Side-chain variation in a minibinder against LolA

The target was the outer membrane lipoprotein carrier protein LolA from the Bacteroidota/Chlorobiota group.

Target sequence: MRTLSPPRFFALVLAAGVLFAGQASAQNADAVARRLQSKYANINTLAADFTQTAGGQTLRGQISVRDEAFRLQLPGQTLVTDGSTLWSYSESEEQVVIQDYDPSDVGFQIGQLFTDYLSVFRATGASRAKIGGVDHDVLALRPREAGSSVRDVTVYARSSDGVPTRIRVHDVNGATLAFDLKNVRLNPSLPASTFRFTAPRGTETVDLRG

Starting binder sequence: SNDELMAVIIKFTYNVLYLQLWGDAFKKIKEVAKDDSLSEEEKKAKRKEIVKEHPEKVAAIVKKRFGAFFNQ

Predicted starting complex, target first:
Amino acid sequence: MRTLSPPRFFALVLAAGVLFAGQASAQNADAVARRLQSKYANINTLAADFTQTAGGQTLRGQISVRDEAFRLQLPGQTLVTDGSTLWSYSESEEQVVIQDYDPSDVGFQIGQLFTDYLSVFRATGASRAKIGGVDHDVLALRPREAGSSVRDVTVYARSSDGVPTRIRVHDVNGATLAFDLKNVRLNPSLPASTFRFTAPRGTETVDLRG
Amino acid sequence: SNDELMAVIIKFTYNVLYLQLWGDAFKKIKEVAKDDSLSEEEKKAKRKEIVKEHPEKVAAIVKKRFGAFFNQ
Repeated sequence: MRTLSPPRFFALVLAAGVLFAGQASAQNADAVARRLQSKYANINTLAADFTQTAGGQTLRGQISVRDEAFRLQLPGQTLVTDGSTLWSYSESEEQVVIQDYDPSDVGFQIGQLFTDYLSVFRATGASRAKIGGVDHDVLALRPREAGSSVRDVTVYARSSDGVPTRIRVHDVNGATLAFDLKNVRLNPSLPASTFRFTAPRGTETVDLRG
Repeated sequence: SNDELMAVIIKFTYNVLYLQLWGDAFKKIKEVAKDDSLSEEEKKAKRKEIVKEHPEKVAAIVKKRFGAFFNQ
């Protein structure tokens, strides 16, 4: 076995095959990621129940979004804008504060949730998982740039319609942030009253506009 | 424009914290309303100052956690 032998030739062929398989797997993850993104190119309206988990604390609420208008509902608290006016309401304080809307302070644009994150992250893997018995596509993402505060991101999307239902973020310090969306509706018809606030009787109105 | 997924996640977290942490601002606004030494004009100006500081407080918390994304 001092000359080039069949085992060495087969090993080189296998190494080349592994390289091709690795490239195909990366291309497949990119293709899956782009397919999921394309499903949301024309989302203008969204409504969902959400759960946010950070630092072992869990918060539940509802979000409705239409362009720059949004309604964020937490237990006993409402933050809502029609794109021009912002209402901040507390049931326990029986108070609403009204101010001019500044999207730089509290802005939320639904299109950015689903847009081209591959410019900042690279897809490193695609897999399948069940959540609550429902099939999901799972994308593993890592930052393209070194020095990011984010270590990795995982996106879970329902296989049937591509709706993202879970996003998990690990930062470089080991902390986790998770969002779970339930009852997600894309492009629902929402009444205009969704993005306005009508104060319950007994509410003090503090109008700070102008 | 910043269409990054992480930017959207940070904005969502900011809005949740903005509302969740609003309780102290509501209480301060009530204290101003009860201050009989202030004119109505002075009360409005003080309440505006309280509201103006709230985004900065929330932003500081978010920047401490996600600083690389805000200071890119």

All structures and binding outcomes described here were predicted by computation, and none was measured experimentally.

1. With alanine in place of Gln20, the binder was predicted to bind better than the starting design. Gln20, in its first helix, had rested against target Leu59. Alanine only grazed target Leu59, Leu74 and Gln77, while binder Val16 gained contact with target Gln52. The smaller side chain may have let the helix settle more comfortably. This variant became the best design so far.

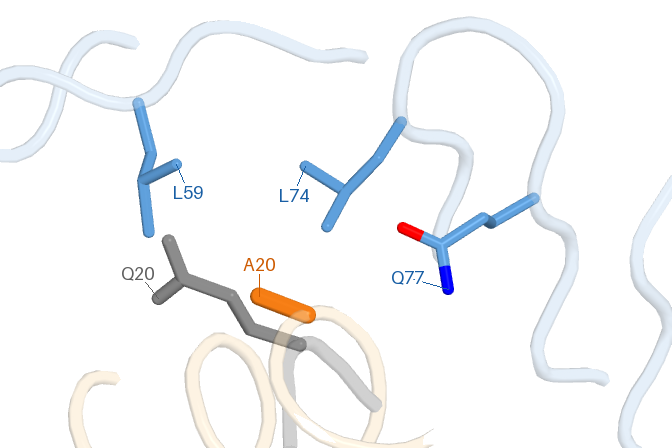
Alanine (orange) in place of Gln20 (gray), with target Leu59, Leu74 and Gln77 in blue. Dashes in these pictures mark polar contacts in a single prediction; the text counts only contacts that most of the models share.

2. Valine in place of Asn2 left predicted binding essentially unchanged. The asparagine, in the binder's N-terminal loop, had lacked a stable partner, whereas valine met target Val120, Phe121, Pro143 and Val150. Binder Arg65 and Phe66 also gained contacts. These additions brought no evident benefit, and the swap was not kept.

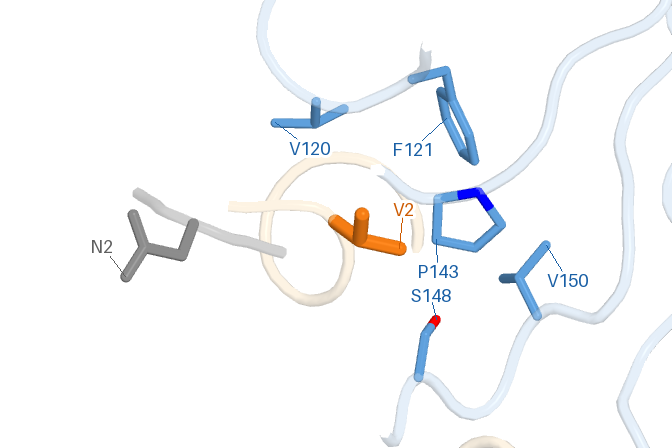
Valine in place of Asn2 near target Val120, Phe121, Pro143 and Val150, with the old binder overlaid on the new pose.

3. Leucine in place of Tyr18, glutamate in place of Trp22, leucine in place of Lys30 and tryptophan in place of Arg65 made predicted binding far weaker. Previously, Tyr18 had hydrogen-bonded to target Gln99, Trp22 had covered target Ser88 and Val97, and Lys30 had formed a salt bridge with target Glu93. The variant could not be placed reliably, so loss of these interactions remained only a plausible cause.

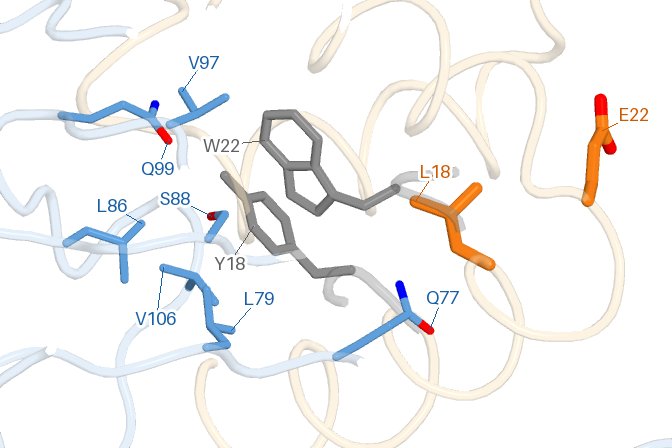
Leucine in place of Tyr18 and glutamate in place of Trp22, overlaid on the earlier pose near target Leu79, Val97 and Gln99.

4. Glutamate in place of Leu19 was computed to be strongly unfavorable. From the first helix, leucine had nestled among target strand residues including Leu72, Leu74 and Leu79. Glutamate lost the contact with Leu72 and added hydrogen bonds to the target backbone at Thr78 and Tyr89. These probably could not repay the cost of burying a charge among hydrocarbon side chains.

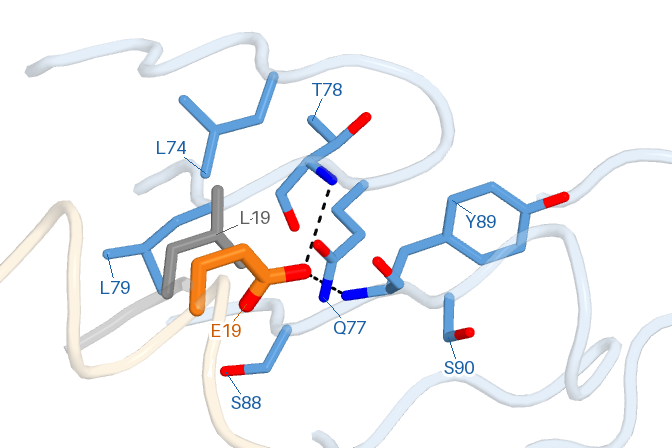
Glutamate in place of Leu19, with target Leu74, Thr78, Leu79 and Tyr89.

5. A variant with methionine in place of Ile10, phenylalanine in place of Tyr14, leucine in place of Lys27 and tyrosine in place of Ile29 was predicted to bind far worse. These first-helix swaps removed the Tyr14 hydroxyl, which had bonded to the backbone of target Asp105, and a positive charge beside target Glu93. No dependable complex emerged, and no single swap could be blamed.

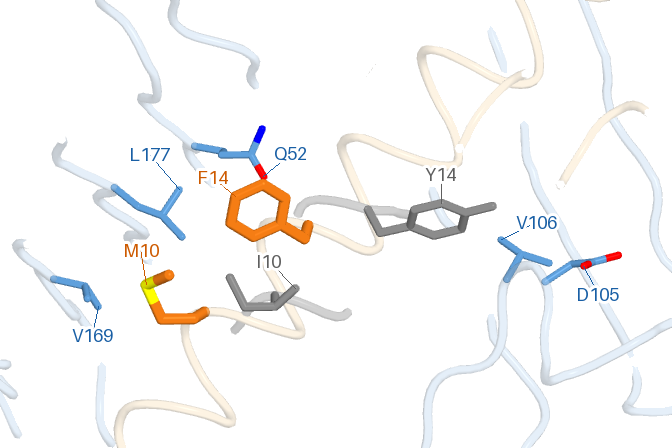
Methionine in place of Ile10 and phenylalanine in place of Tyr14, overlaid on the earlier pose near target Asp105, Val106 and Val169.

6. Phenylalanine in place of Leu5, aspartate in place of Phe26, glycine in place of Arg47 and glutamate in place of Lys48 gave much weaker predicted binding. Phe26 had lain across a target patch including Ser90, Glu93 and Val97, and Arg47 had formed a salt bridge with target Glu204. The new arrangement was uncertain, but aspartate might have repelled target Glu93, and glycine might have loosened the binder's second helix.

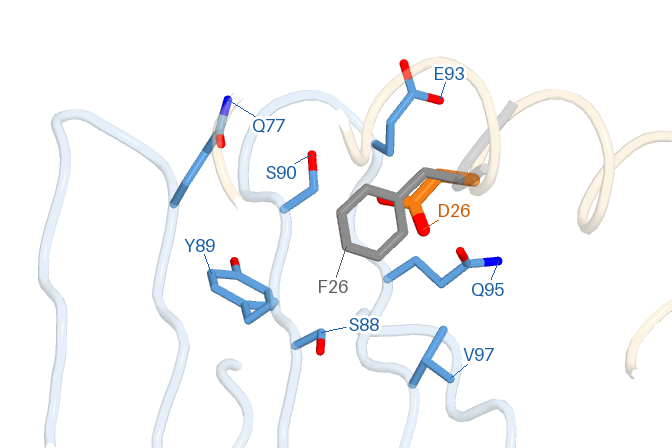
Aspartate in place of Phe26, with target Ser90, Glu93, Gln95 and Val97.

7. Together, tyrosine in place of Phe26, threonine in place of Ile29, phenylalanine in place of Arg65 and histidine in place of Phe69 were computed to be highly unfavorable. Tyr26, Thr29 and His69 formed hydrogen bonds to target Glu93, Gln95 and Ser149, respectively. However, position 26 lost its packing against target Ser88, Tyr89 and Val97, and position 29 left target Val206. The polar gains apparently did not offset the lost packing.

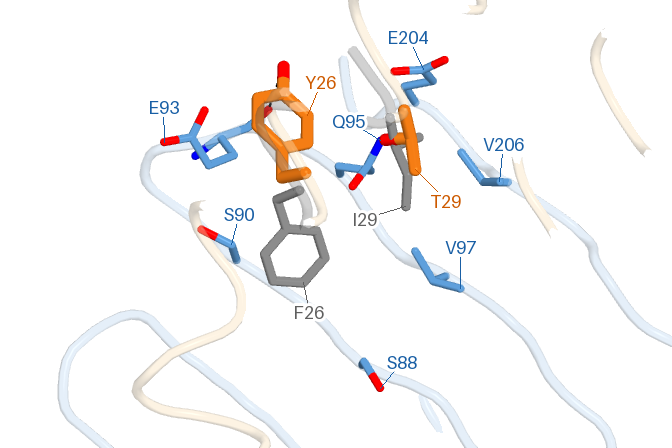
Tyrosine in place of Phe26 and threonine in place of Ile29, with target Glu93, Gln95 and Val206.

8. With phenylalanine in place of Tyr18, the binder was predicted to bind more weakly. The ring still met target Leu79 but lost both the hydrogen bond to target Gln99 and the contact with target Val106. Because only a hydroxyl was removed, this round suggested that the polar tip helped anchor this first-helix side chain.

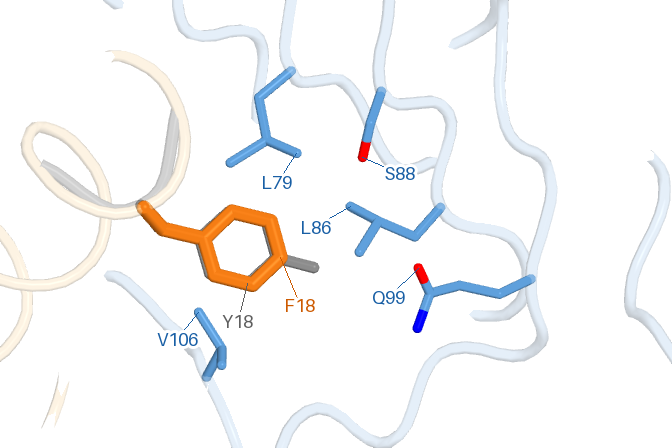
Phenylalanine in place of Tyr18, with target Leu79, Gln99 and Val106.

9. Predicted binding was weaker with methionine in place of Arg65. Both side chains, projecting from the second helix, merely brushed the target around Ala54 and Ala175. Losing a positive charge near target Asp171 might have mattered, but such faint contacts did not explain the result.

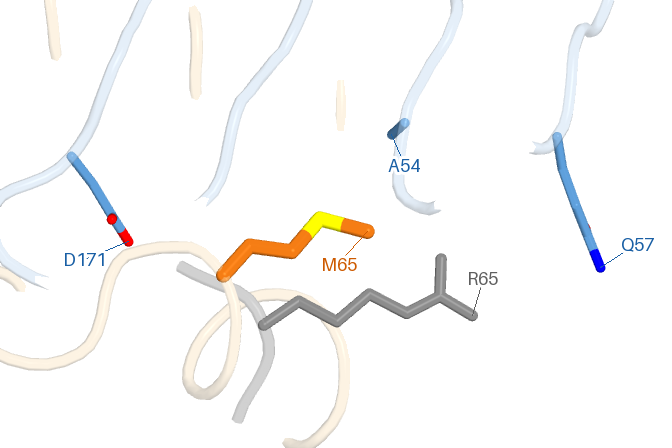
Methionine in place of Arg65, with target Ala54, Gln57 and Asp171.

10. Glutamine in place of Phe69 was computed to be unfavorable. The phenylalanine, in the binder's C-terminal loop, had leaned on target Val150, whereas glutamine found no lasting partner. The binder also shifted, and its Lys27 lost contact with target Glu93. A hydrophobic contact in this loop may therefore have helped orient the whole binder.

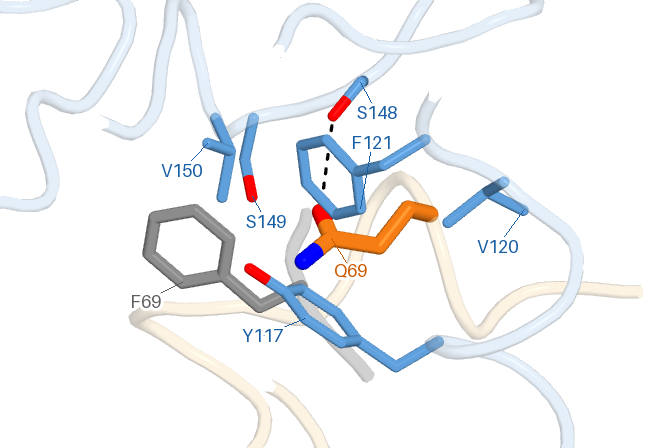
Glutamine in place of Phe69 near target Phe121, Ser149 and Val150, with the old binder overlaid on the new pose.

11. The binder carrying tyrosine in place of Leu17, isoleucine in place of Leu19, histidine in place of Val51 and tyrosine in place of Phe69 was predicted to bind much more weakly. Its position on the target was unresolved. Isoleucine, which branches closer to the backbone, may have fitted poorly among target Leu72, Leu74 and Leu79. The other swaps also added polar groups where the binder had faced target Leu59, Leu208 and Val150.

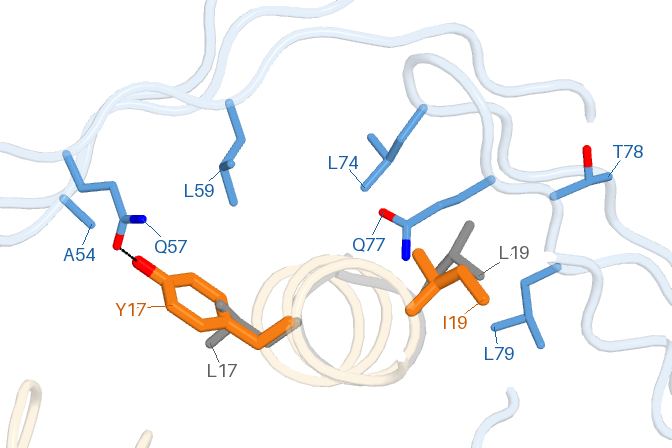
Isoleucine in place of Leu19 and tyrosine in place of Leu17, with target Leu59, Leu74 and Leu79.

12. Predicted binding was far weaker with glutamate in place of Asp3, tyrosine in place of Phe12, lysine in place of Tyr18 and glutamate in place of Arg47. Phe12, in the first helix, had sat among target Phe50, Ile63, Phe108 and Phe179. Tyrosine exchanged Phe50 and Ile63 for target Leu113, perhaps because its hydroxyl suited the nonpolar pocket poorly. Lys18 made no persistent contact, and Glu47 lacked the salt bridge to target Glu204, leaving several possible causes.

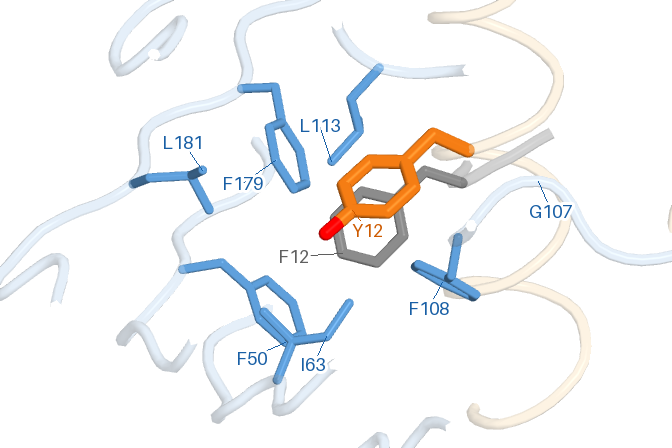
Tyrosine in place of Phe12, with target Phe50, Ile63, Phe108 and Phe179.

13. Arginine in place of Phe69 yielded a design predicted to bind worse. Like glutamine, it gave up the contact with target Val150 without establishing another, supporting the inference that this loop position benefited from a nonpolar side chain.

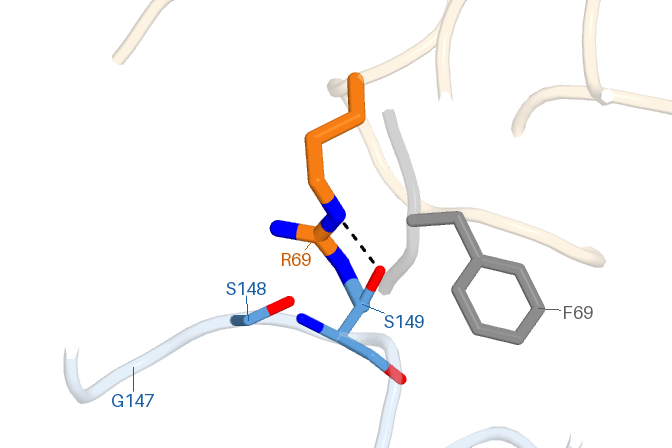
Arginine in place of Phe69 near target Gly147, Ser148 and Ser149, with the old binder overlaid on the new pose.

14. Aspartate in place of Asn15, isoleucine in place of both Val16 and Leu19, and lysine in place of Ile29 were jointly computed to be very unfavorable. Asn15 had hydrogen-bonded to the target backbone at Val106 and Gly107, while Val16 and Leu19 had both met target Leu72. Aspartate lacks the amide's hydrogen-bond donor, and the isoleucines may have disturbed the fit, but no trustworthy structure was available to check either idea.

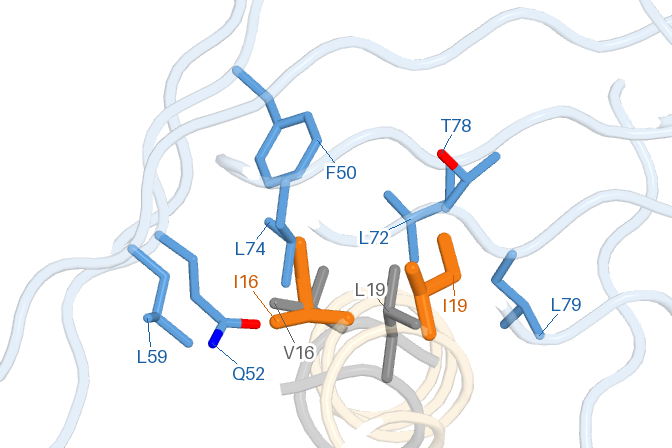
Isoleucine in place of both Leu19 and Val16, overlaid on the earlier pose near target Phe50, Leu72 and Leu79.

15. With asparagine in place of Pro55, the binder was predicted to bind more tightly. Proline had touched target Asp105, whereas asparagine had no regular partner. Binder Asn15 gained contact with target Phe70, although binder Val16 and Val51 lost contacts. The benefit may have been indirect, since replacing proline restored a backbone hydrogen-bond donor within the second helix. Asn55 joined Ala20 in the best design so far.

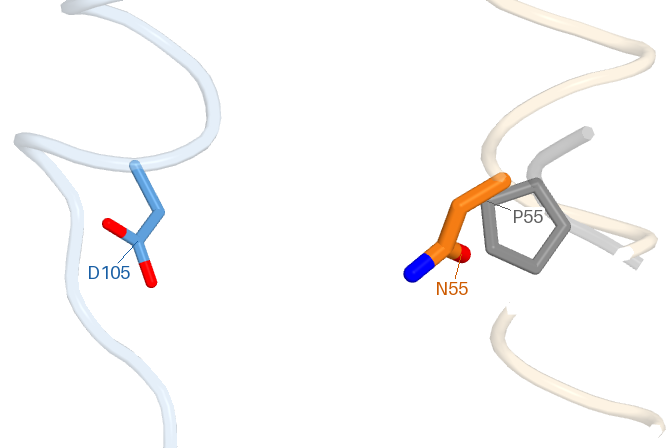
Asparagine in place of Pro55, with target Asp105.

16. Threonine in place of Asp3, serine in place of Ile9, phenylalanine in place of Leu17 and threonine in place of Tyr18 made predicted binding far weaker than that of the best design so far. Positions 3, 9 and 17 had marginal contacts at most, before and after. Thr18 no longer reached target Leu79 or Gln99, and binder Leu19 lost its backbone hydrogen bond to target Gln77. Losing Tyr18 probably contributed, given round 8.

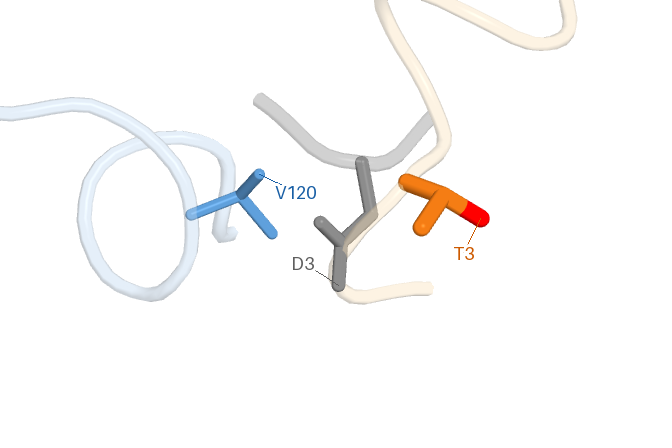
Threonine in place of Asp3 near target Val120, with the old binder overlaid on the new pose.

17. Leucine in place of both Ile9 and Phe26, methionine in place of Arg47 and aspartate in place of Ala68 made predicted binding stronger. Ile9 had only skimmed target Ile167, whereas Leu9 fitted against target Leu113, Ile167 and Phe179. Leu26 retained contact with target Ser90, Glu93 and Gln95. Met47 stayed against target Val206 and Leu208 without the salt bridge, and Asp68 eased away from target Ser149. Fuller hydrophobic packing at position 9 was a plausible contributor, but no swap was tested alone. All four were kept.

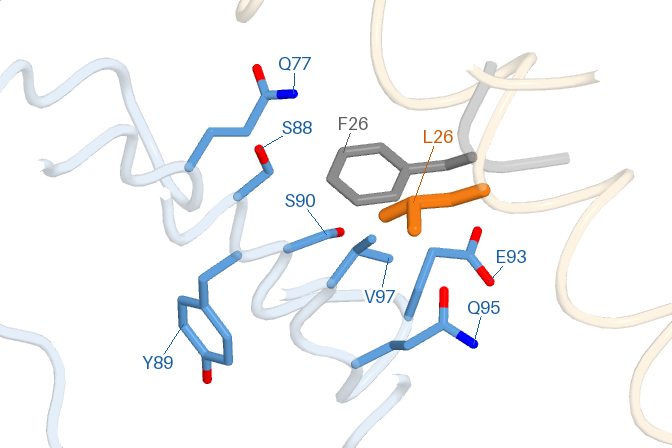
Leucine in place of Phe26, with target Ser90, Glu93 and Gln95.

The best design overall combined Leu9, Ala20, Leu26, Met47, Asn55 and Asp68, and was predicted to bind far better than the start.

Its sequence was: SNDELMAVLIKFTYNVLYLALWGDALKKIKEVAKDDSLSEEEKKAKMKEIVKEHNEKVAAIVKKRFGDFFNQ

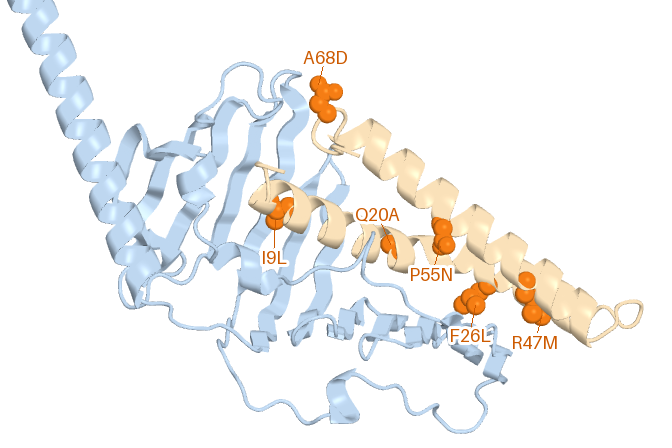
The final complex, with the target pale blue, the binder pale orange and side chains that differ from the start as orange spheres.

The predictions favored a binder whose first helix laid nonpolar side chains against the target's strands: Leu9, Phe12, Val16, Leu19 and Trp22, with a small alanine at position 20. Binder Asn15, Tyr18 and Lys30 supplied polar links to the target's Val106 backbone, Gln99 and Glu93, respectively, although only the tyrosine was tested alone. Leucine at binder position 26 and methionine at 47 were accommodated in combination. Farther along the binder, the predictions preferred asparagine to proline at 55, arginine to methionine at 65, and phenylalanine at 69. They disfavored a negative charge at 19, removal of the Tyr18 hydroxyl and polar replacements at 69, as well as variants that traded hydrophobic packing for extra hydrogen bonds.